# Shaping a nanobody interface with an HNH domain protein

The target was an HNH domain-containing protein from Rhizobiaceae.

Target sequence: MRNSRKIKKLRNKAAQGQQWHCYYCREPMWDEDPRAFGERFSLSLGEALRYRCTAEHLHERGKAGADVERNVVAACRYCNRTRHRAKRPRDAASYAKHVRSRMEGGRWHPFRLRRQPDL

Starting nanobody, numbered sequentially along the chain: EVQLVESGGGVVQPGRSLRLSCAASGFTISSYFMSWVRQAPGKGLEWIGDILQGGITFYNPSLKSLVTISRDDSTNTLYLQMNSLRAEDTAIYYCAKIIFPPFGTDYLWGKGTLVTVSS

Predicted structure:
Amino acid sequence: MRNSRKIKKLRNKAAQGQQWHCYYCREPMWDEDPRAFGERFSLSLGEALRYRCTAEHLHERGKAGADVERNVVAACRYCNRTRHRAKRPRDAASYAKHVRSRMEGGRWHPFRLRRQPDL
Amino acid sequence: EVQLVESGGGVVQPGRSLRLSCAASGFTISSYFMSWVRQAPGKGLEWIGDILQGGITFYNPSLKSLVTISRDDSTNTLYLQMNSLRAEDTAIYYCAKIIFPPFGTDYLWGKGTLVTVSS
């Protein structure tokens, strides 16, 4: 219980610096209003769930990973869950490069919410 | 007041190395996505690379062996190390804070520093 409040505060601080865009895929994220998000981007509620803001630990817990500001970033639900689906998730640097490569090829999300490419 | 001020440009001989600096004021660079971008004479903008919170870096694949981005949090300064400079590296070099308007990506630019690679 106390850990979840701390983690949410850390996530929110990270998300603010990230301007509520995912650390990995750079798509917009929502926290409290999936319907407004879905209306803005023409998504069903199920599709919007993909972009929910979550806390992401750069270093895994139990491997020198800690609930501290430098170790917690904000990532969309899809990026977070996909990284941790495997028994041995990729480290954050490798995963970030993987996601960016997949985004550039159009093979990560079914929809691109940001219409402009990265520079 | 938010400012980015690049320095370290000048005339250098081909084959030499150069380190550019970007002093940031009015915000903490370690809390934001930051970039280096360049513009050669008569050309469009060319992305060099990004540095994310936690120090993860991404590079333009055509430049990745020639450049290194780093950050000194104690001086709030971003660096670009460039090696084996060639005439085609002649450009104005900008650091930038990545900004996310509602449907795209934009940048808060520094003033730029000119690098001229010439005999």

All structures and binding outcomes described here were computed, not measured.

## CDR3 and the target's C-terminal tail

With T105→V, the binder was predicted to bind the target less readily. T105 in CDR3 had hydrogen-bonded to target R114, whereas valine rested against target P117. The two side chains are similar in size, so the missing hydroxyl probably explained the loss.

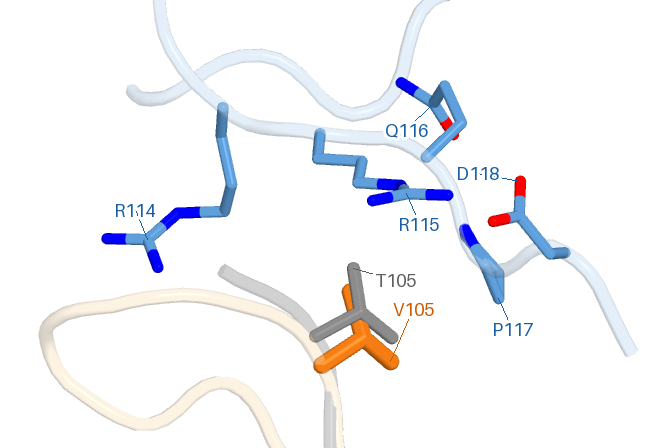
T105→V near target R114 to D118, with the old side chain gray, the new one orange and target residues blue. In every panel, a dashed line is a polar contact in that particular model; the text goes by what most predictions agree on, which may be fewer bonds.

Y107→W, also in CDR3, was computed to be unfavorable for binding. Both rings lay against target L119, so the larger indole apparently added bulk without finding another partner. The starting design remained the current lead.

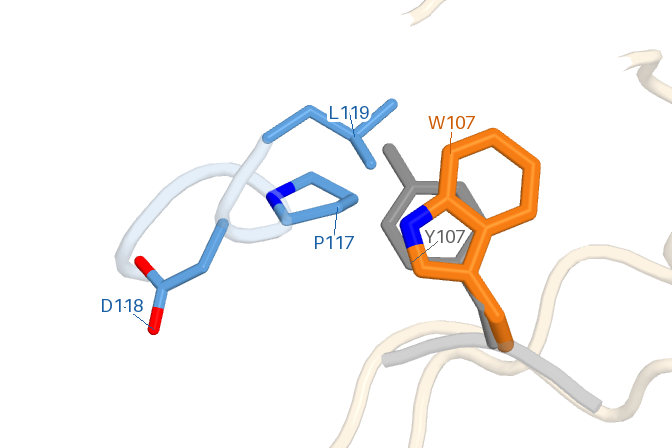
Y107→W beside target P117, D118 and L119.

## The three CDRs and the target's helices

In CDR1, Y32→T raised predicted binding. Tyrosine had leaned on target G17, which threonine only grazed, and binder F100 lost its packing against target R26. These reduced contacts did not explain the gain. The design became the current lead.

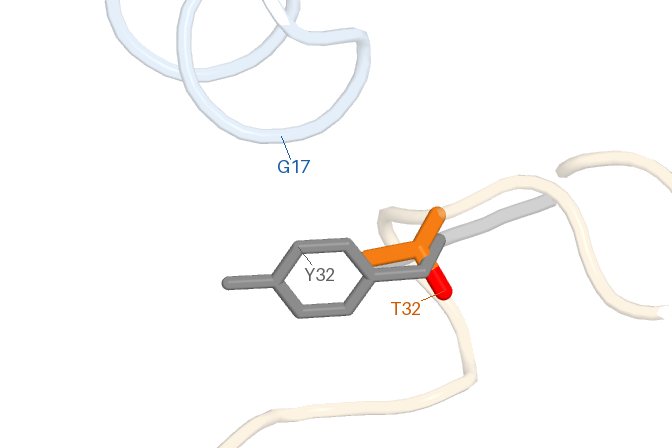
Y32→T beside target G17.

Under F58→V, the modelled interface became much weaker. F58 in CDR2 had covered the target's helical A96, K97 and R100. With valine the binder shifted, position 58 merely brushed target R40, F41 and R115, and binder I56 left target Y23. Valine was probably too short to hold the original patch.

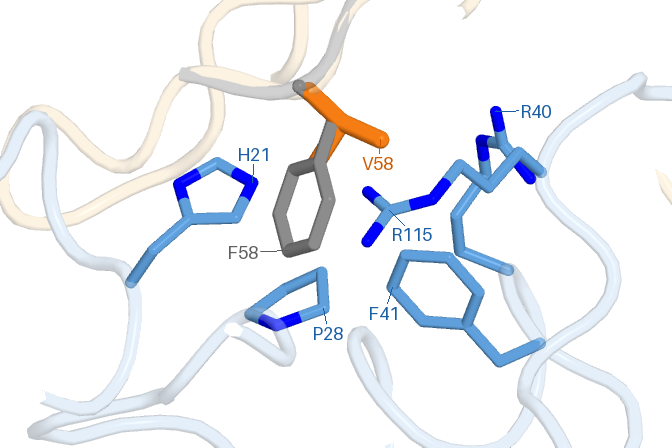
F58→V with target H21, P28, R40, F41 and R115, the old binder laid onto the new pose.

When P102→Q was applied in CDR3, contact with the target was expected to strengthen. Proline had lightly touched target R40, and glutamine lightly touched both R40 and R115. Elsewhere, binder F103 gained packing against target P28 and R40, and binder L45 against target L119. Removing proline's backbone constraint may have let the loop settle better. Q102 joined T32 in the current lead.

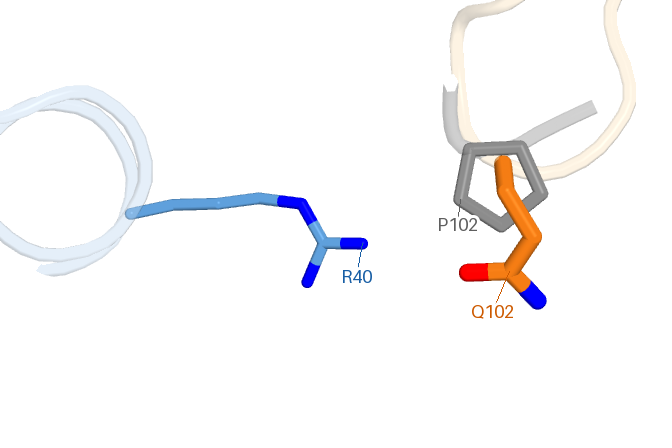
P102→Q beside target R40.

Carrying the reversion T32→Y, the binder was predicted to bind less readily. Tyrosine again packed against target G17, but binder F33 lost contact with target R26, and binder L45 with target L119. Threonine had now been preferred in two backgrounds, perhaps because the ring hindered the binder's overall seating, and it was kept.

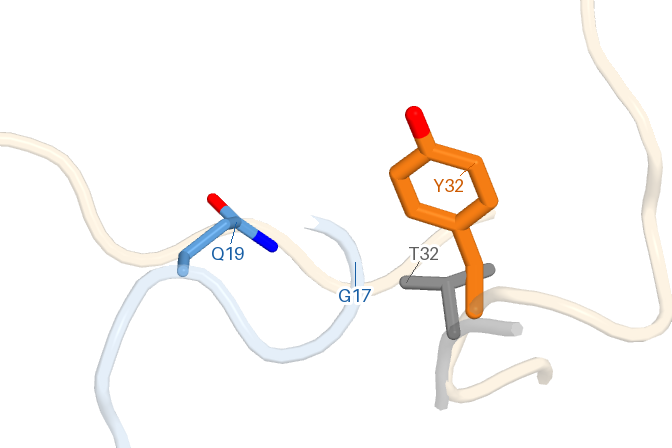
T32→Y beside target G17 and Q19.

## CDR2 around target Y23 and A96

Q53→I was unfavorable for predicted binding. Both residues packed against target Y23 and V73 and made a backbone hydrogen bond to Y23, and isoleucine also reached target Q18. The extra contact did not help, possibly because this partly polar site suited an amide better than a branched hydrocarbon.

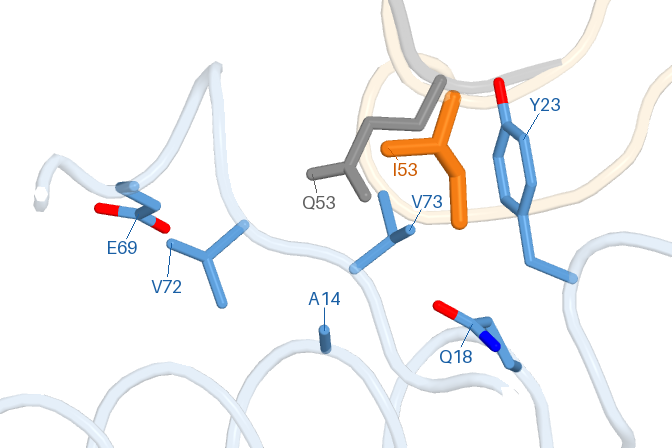
Q53→I among target residues including Q18, Y23 and V73.

Next door, L52→F sharply lowered predicted binding. Leucine had sat against target Y23, but the phenylalanine design could not be placed reliably on the target. A rigid ring may have been too large for that space.

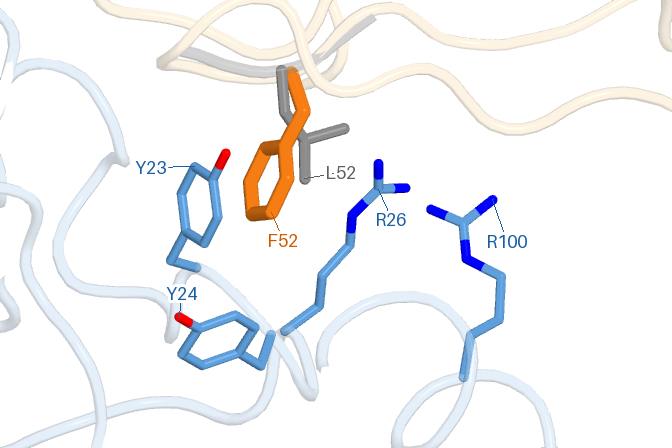
L52→F laid onto the earlier pose, near target Y23, Y24, R26 and R100.

Under F58→Y, the computed interface became weaker. Tyrosine kept the packing against target A96, K97 and R100 and added a hydrogen bond to the A96 backbone. The contacts alone did not account for the loss, although stripping water from a hydroxyl can cost more than a new bond repays.

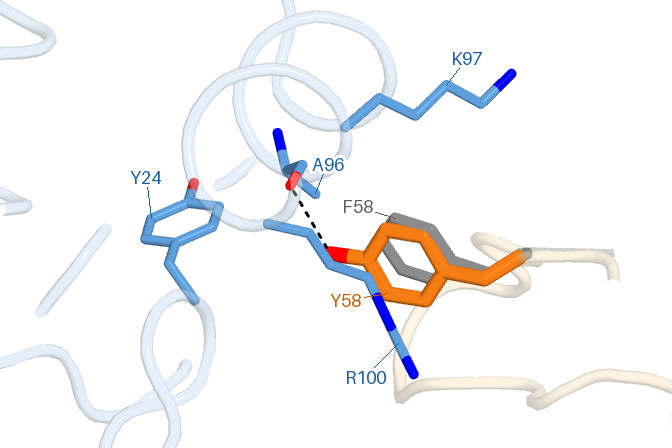
F58→Y beside target Y24, A96, K97 and R100.

## CDR3 at target Q19 and H21

When F100→I was applied, contact with the target was expected to weaken greatly. Phenylalanine had spanned target Q19, H21 and R114, while isoleucine reached only H21. Binder F103 lost target P28 and F41, and binder L45 lost target L119, although binder Q53 gained a hydrogen bond to target Q18. The broad ring seemed to brace the loop.

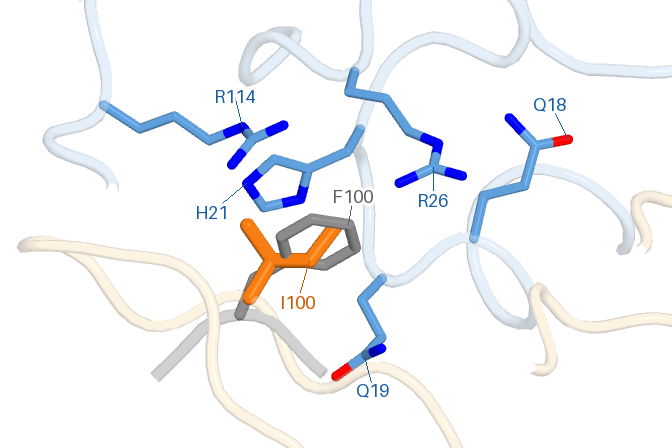
F100→I among target Q18, Q19, H21, R26 and R114.

With I99→V, the binder was predicted to bind about as before. Isoleucine had skimmed target Q19, and valine packed against it more closely, suggesting that the extra carbon mattered little. The current lead retained I99.

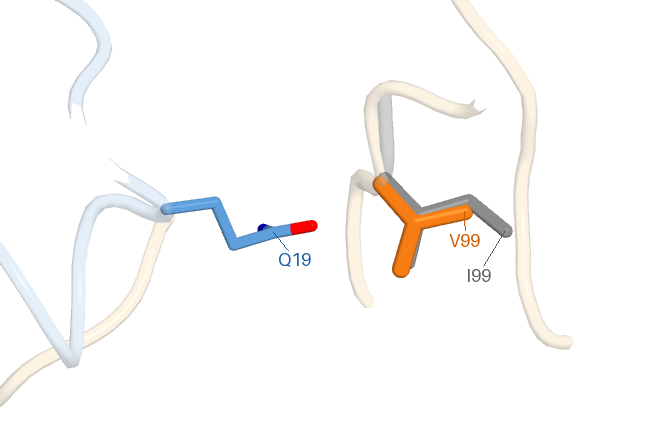
I99→V beside target Q19.

## Target Y23, the helix at A92 to R100 and the tail

F58→L was computed to be favorable for binding. Leucine kept target A96 and K97 but gave up target R100, which binder W47 now touched. Binder T105 and Y107 gained hydrogen bonds to the backbones of target Q116 and L119, respectively. Leucine plausibly offered the reach that valine lacked with less bulk than either aromatic ring. L58 joined T32 and Q102 in the current lead.

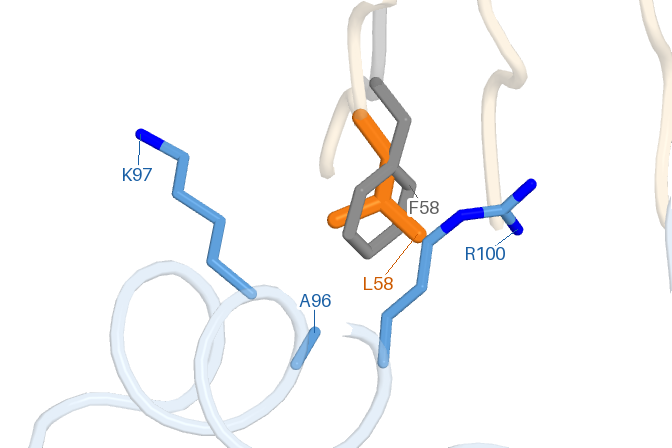
F58→L beside target A96, K97 and R100.

In CDR3, T105→Y greatly lowered predicted binding. Threonine's hydrogen bonds to target R114 and the Q116 backbone gave way to simple packing against R114. Binder V37, W47 and F100 also lost contact with target L119, R100 and R26, respectively. Together with the valine result, this suggested a need for a hydroxyl on a short side chain.

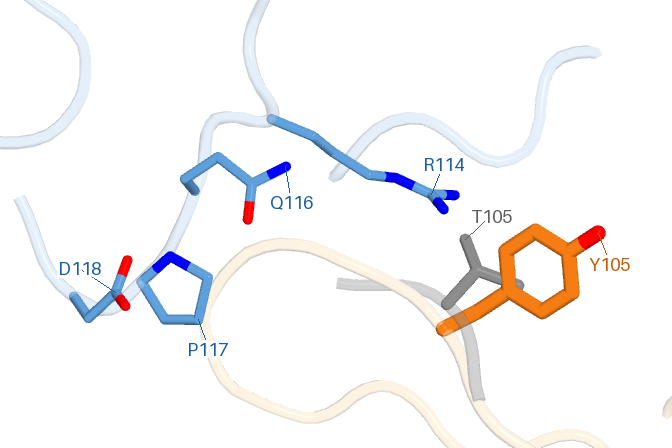
T105→Y beside target R114, Q116, P117 and D118.

Under I56→Y, the modelled interface became far weaker. I56 in CDR2 had nestled among target Y23, A92 and A93, whereas tyrosine gave no dependable arrangement of the complex. The ring probably exceeded the available room.

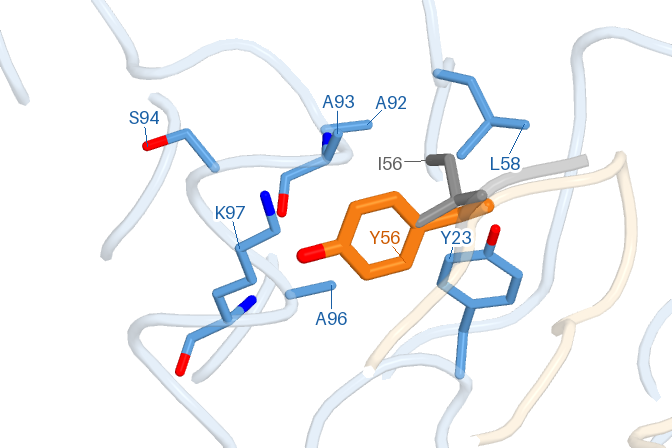
I56→Y laid onto the earlier pose, near target residues including Y23, A92 and A93.

When D50→Y was applied in CDR2, contact with the target was expected to weaken. Aspartate had formed salt bridges with target R26 and R100. Tyrosine instead packed against target R100 and D118 and hydrogen-bonded to the L119 backbone, while binder L45 and I56 lost target L119 and Y23, respectively. The new contacts apparently could not replace the charge pairing.

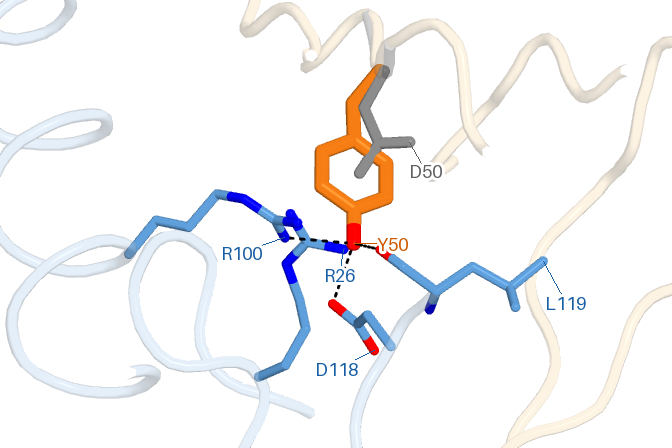
D50→Y among target R26, R100, D118 and L119.

Carrying I56→F, the binder was predicted to bind far less readily. Isoleucine's fit against target Y23, A92 and A93 again gave way to an uncertain placement. Because phenylalanine lacks tyrosine's hydroxyl, aromatic bulk was the likely problem in both designs.

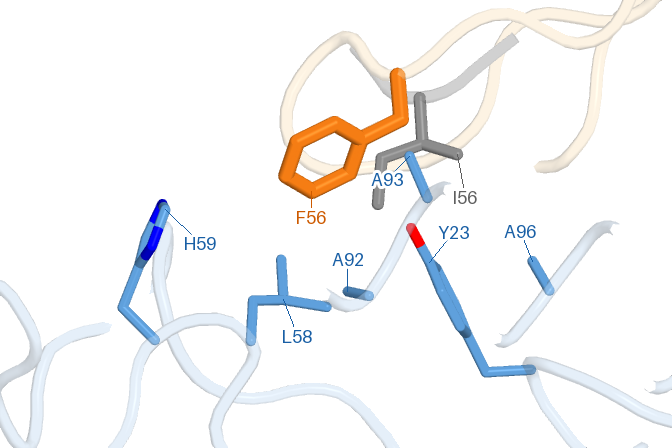
I56→F laid onto the earlier pose, near target residues including Y23, H59, A92 and A93.

I56→L was unfavorable for predicted binding. Leucine touched the same target residues, Y23, A92 and A93, so the contacts offered no explanation. Isoleucine branches closer to the backbone and may have matched the site's shape better. I56 was retained.

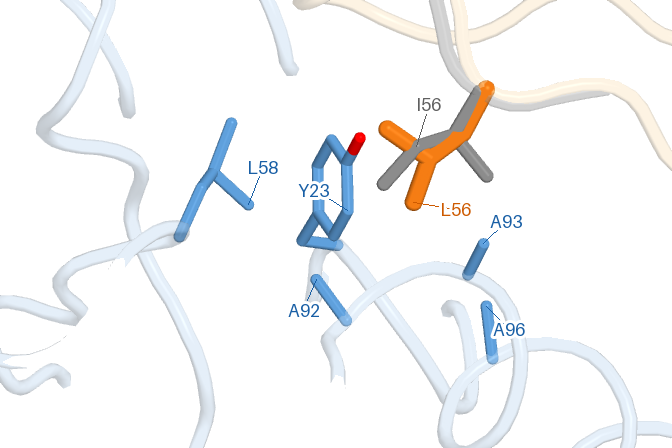
I56→L beside target Y23, A92, A93 and A96.

## The whole interface

The best design carried Y32→T + F58→L + P102→Q. It was predicted to bind far better than the starting nanobody, and its interface was modelled with confidence.

Final sequence: EVQLVESGGGVVQPGRSLRLSCAASGFTISSTFMSWVRQAPGKGLEWIGDILQGGITLYNPSLKSLVTISRDDSTNTLYLQMNSLRAEDTAIYYCAKIIFPQFGTDYLWGKGTLVTVSS

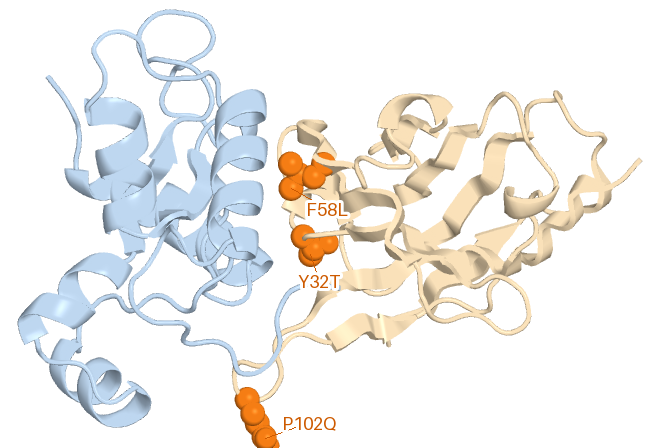
The final complex, with the target pale blue, the binder pale orange and the side chains that differ from the start as orange spheres.

In CDR2, the predictions favored an acidic D50 paired with target R26 and R100, together with medium-sized aliphatic side chains: L52 against target Y23, I56 among target Y23, A92 and A93, and L58 against target A96 and K97. Polar glutamine was preferred to isoleucine at binder position 53, and in CDR1, small threonine to tyrosine at 32.

In CDR3, they favored an aromatic F100 across target Q19, H21, R26 and R114, and a short hydrogen-bonding T105 at target R114 and Q116. Glutamine was preferred to proline at 102. In the final model it hydrogen-bonded to target R115, while binder F103 covered target H21, P28, R40 and F41. Binder Y107 and framework residues V37, L45 and W47 surrounded the target's terminal L119.

The predictions argued against aromatic rings at binder positions 32, 50, 52, 56 and 105, and against tryptophan at 107, isoleucine at 100, valine at 58 or 105, tyrosine at 58 and even leucine at 56. Overall, they favored closely matched shapes and intact polar pairings over added bulk.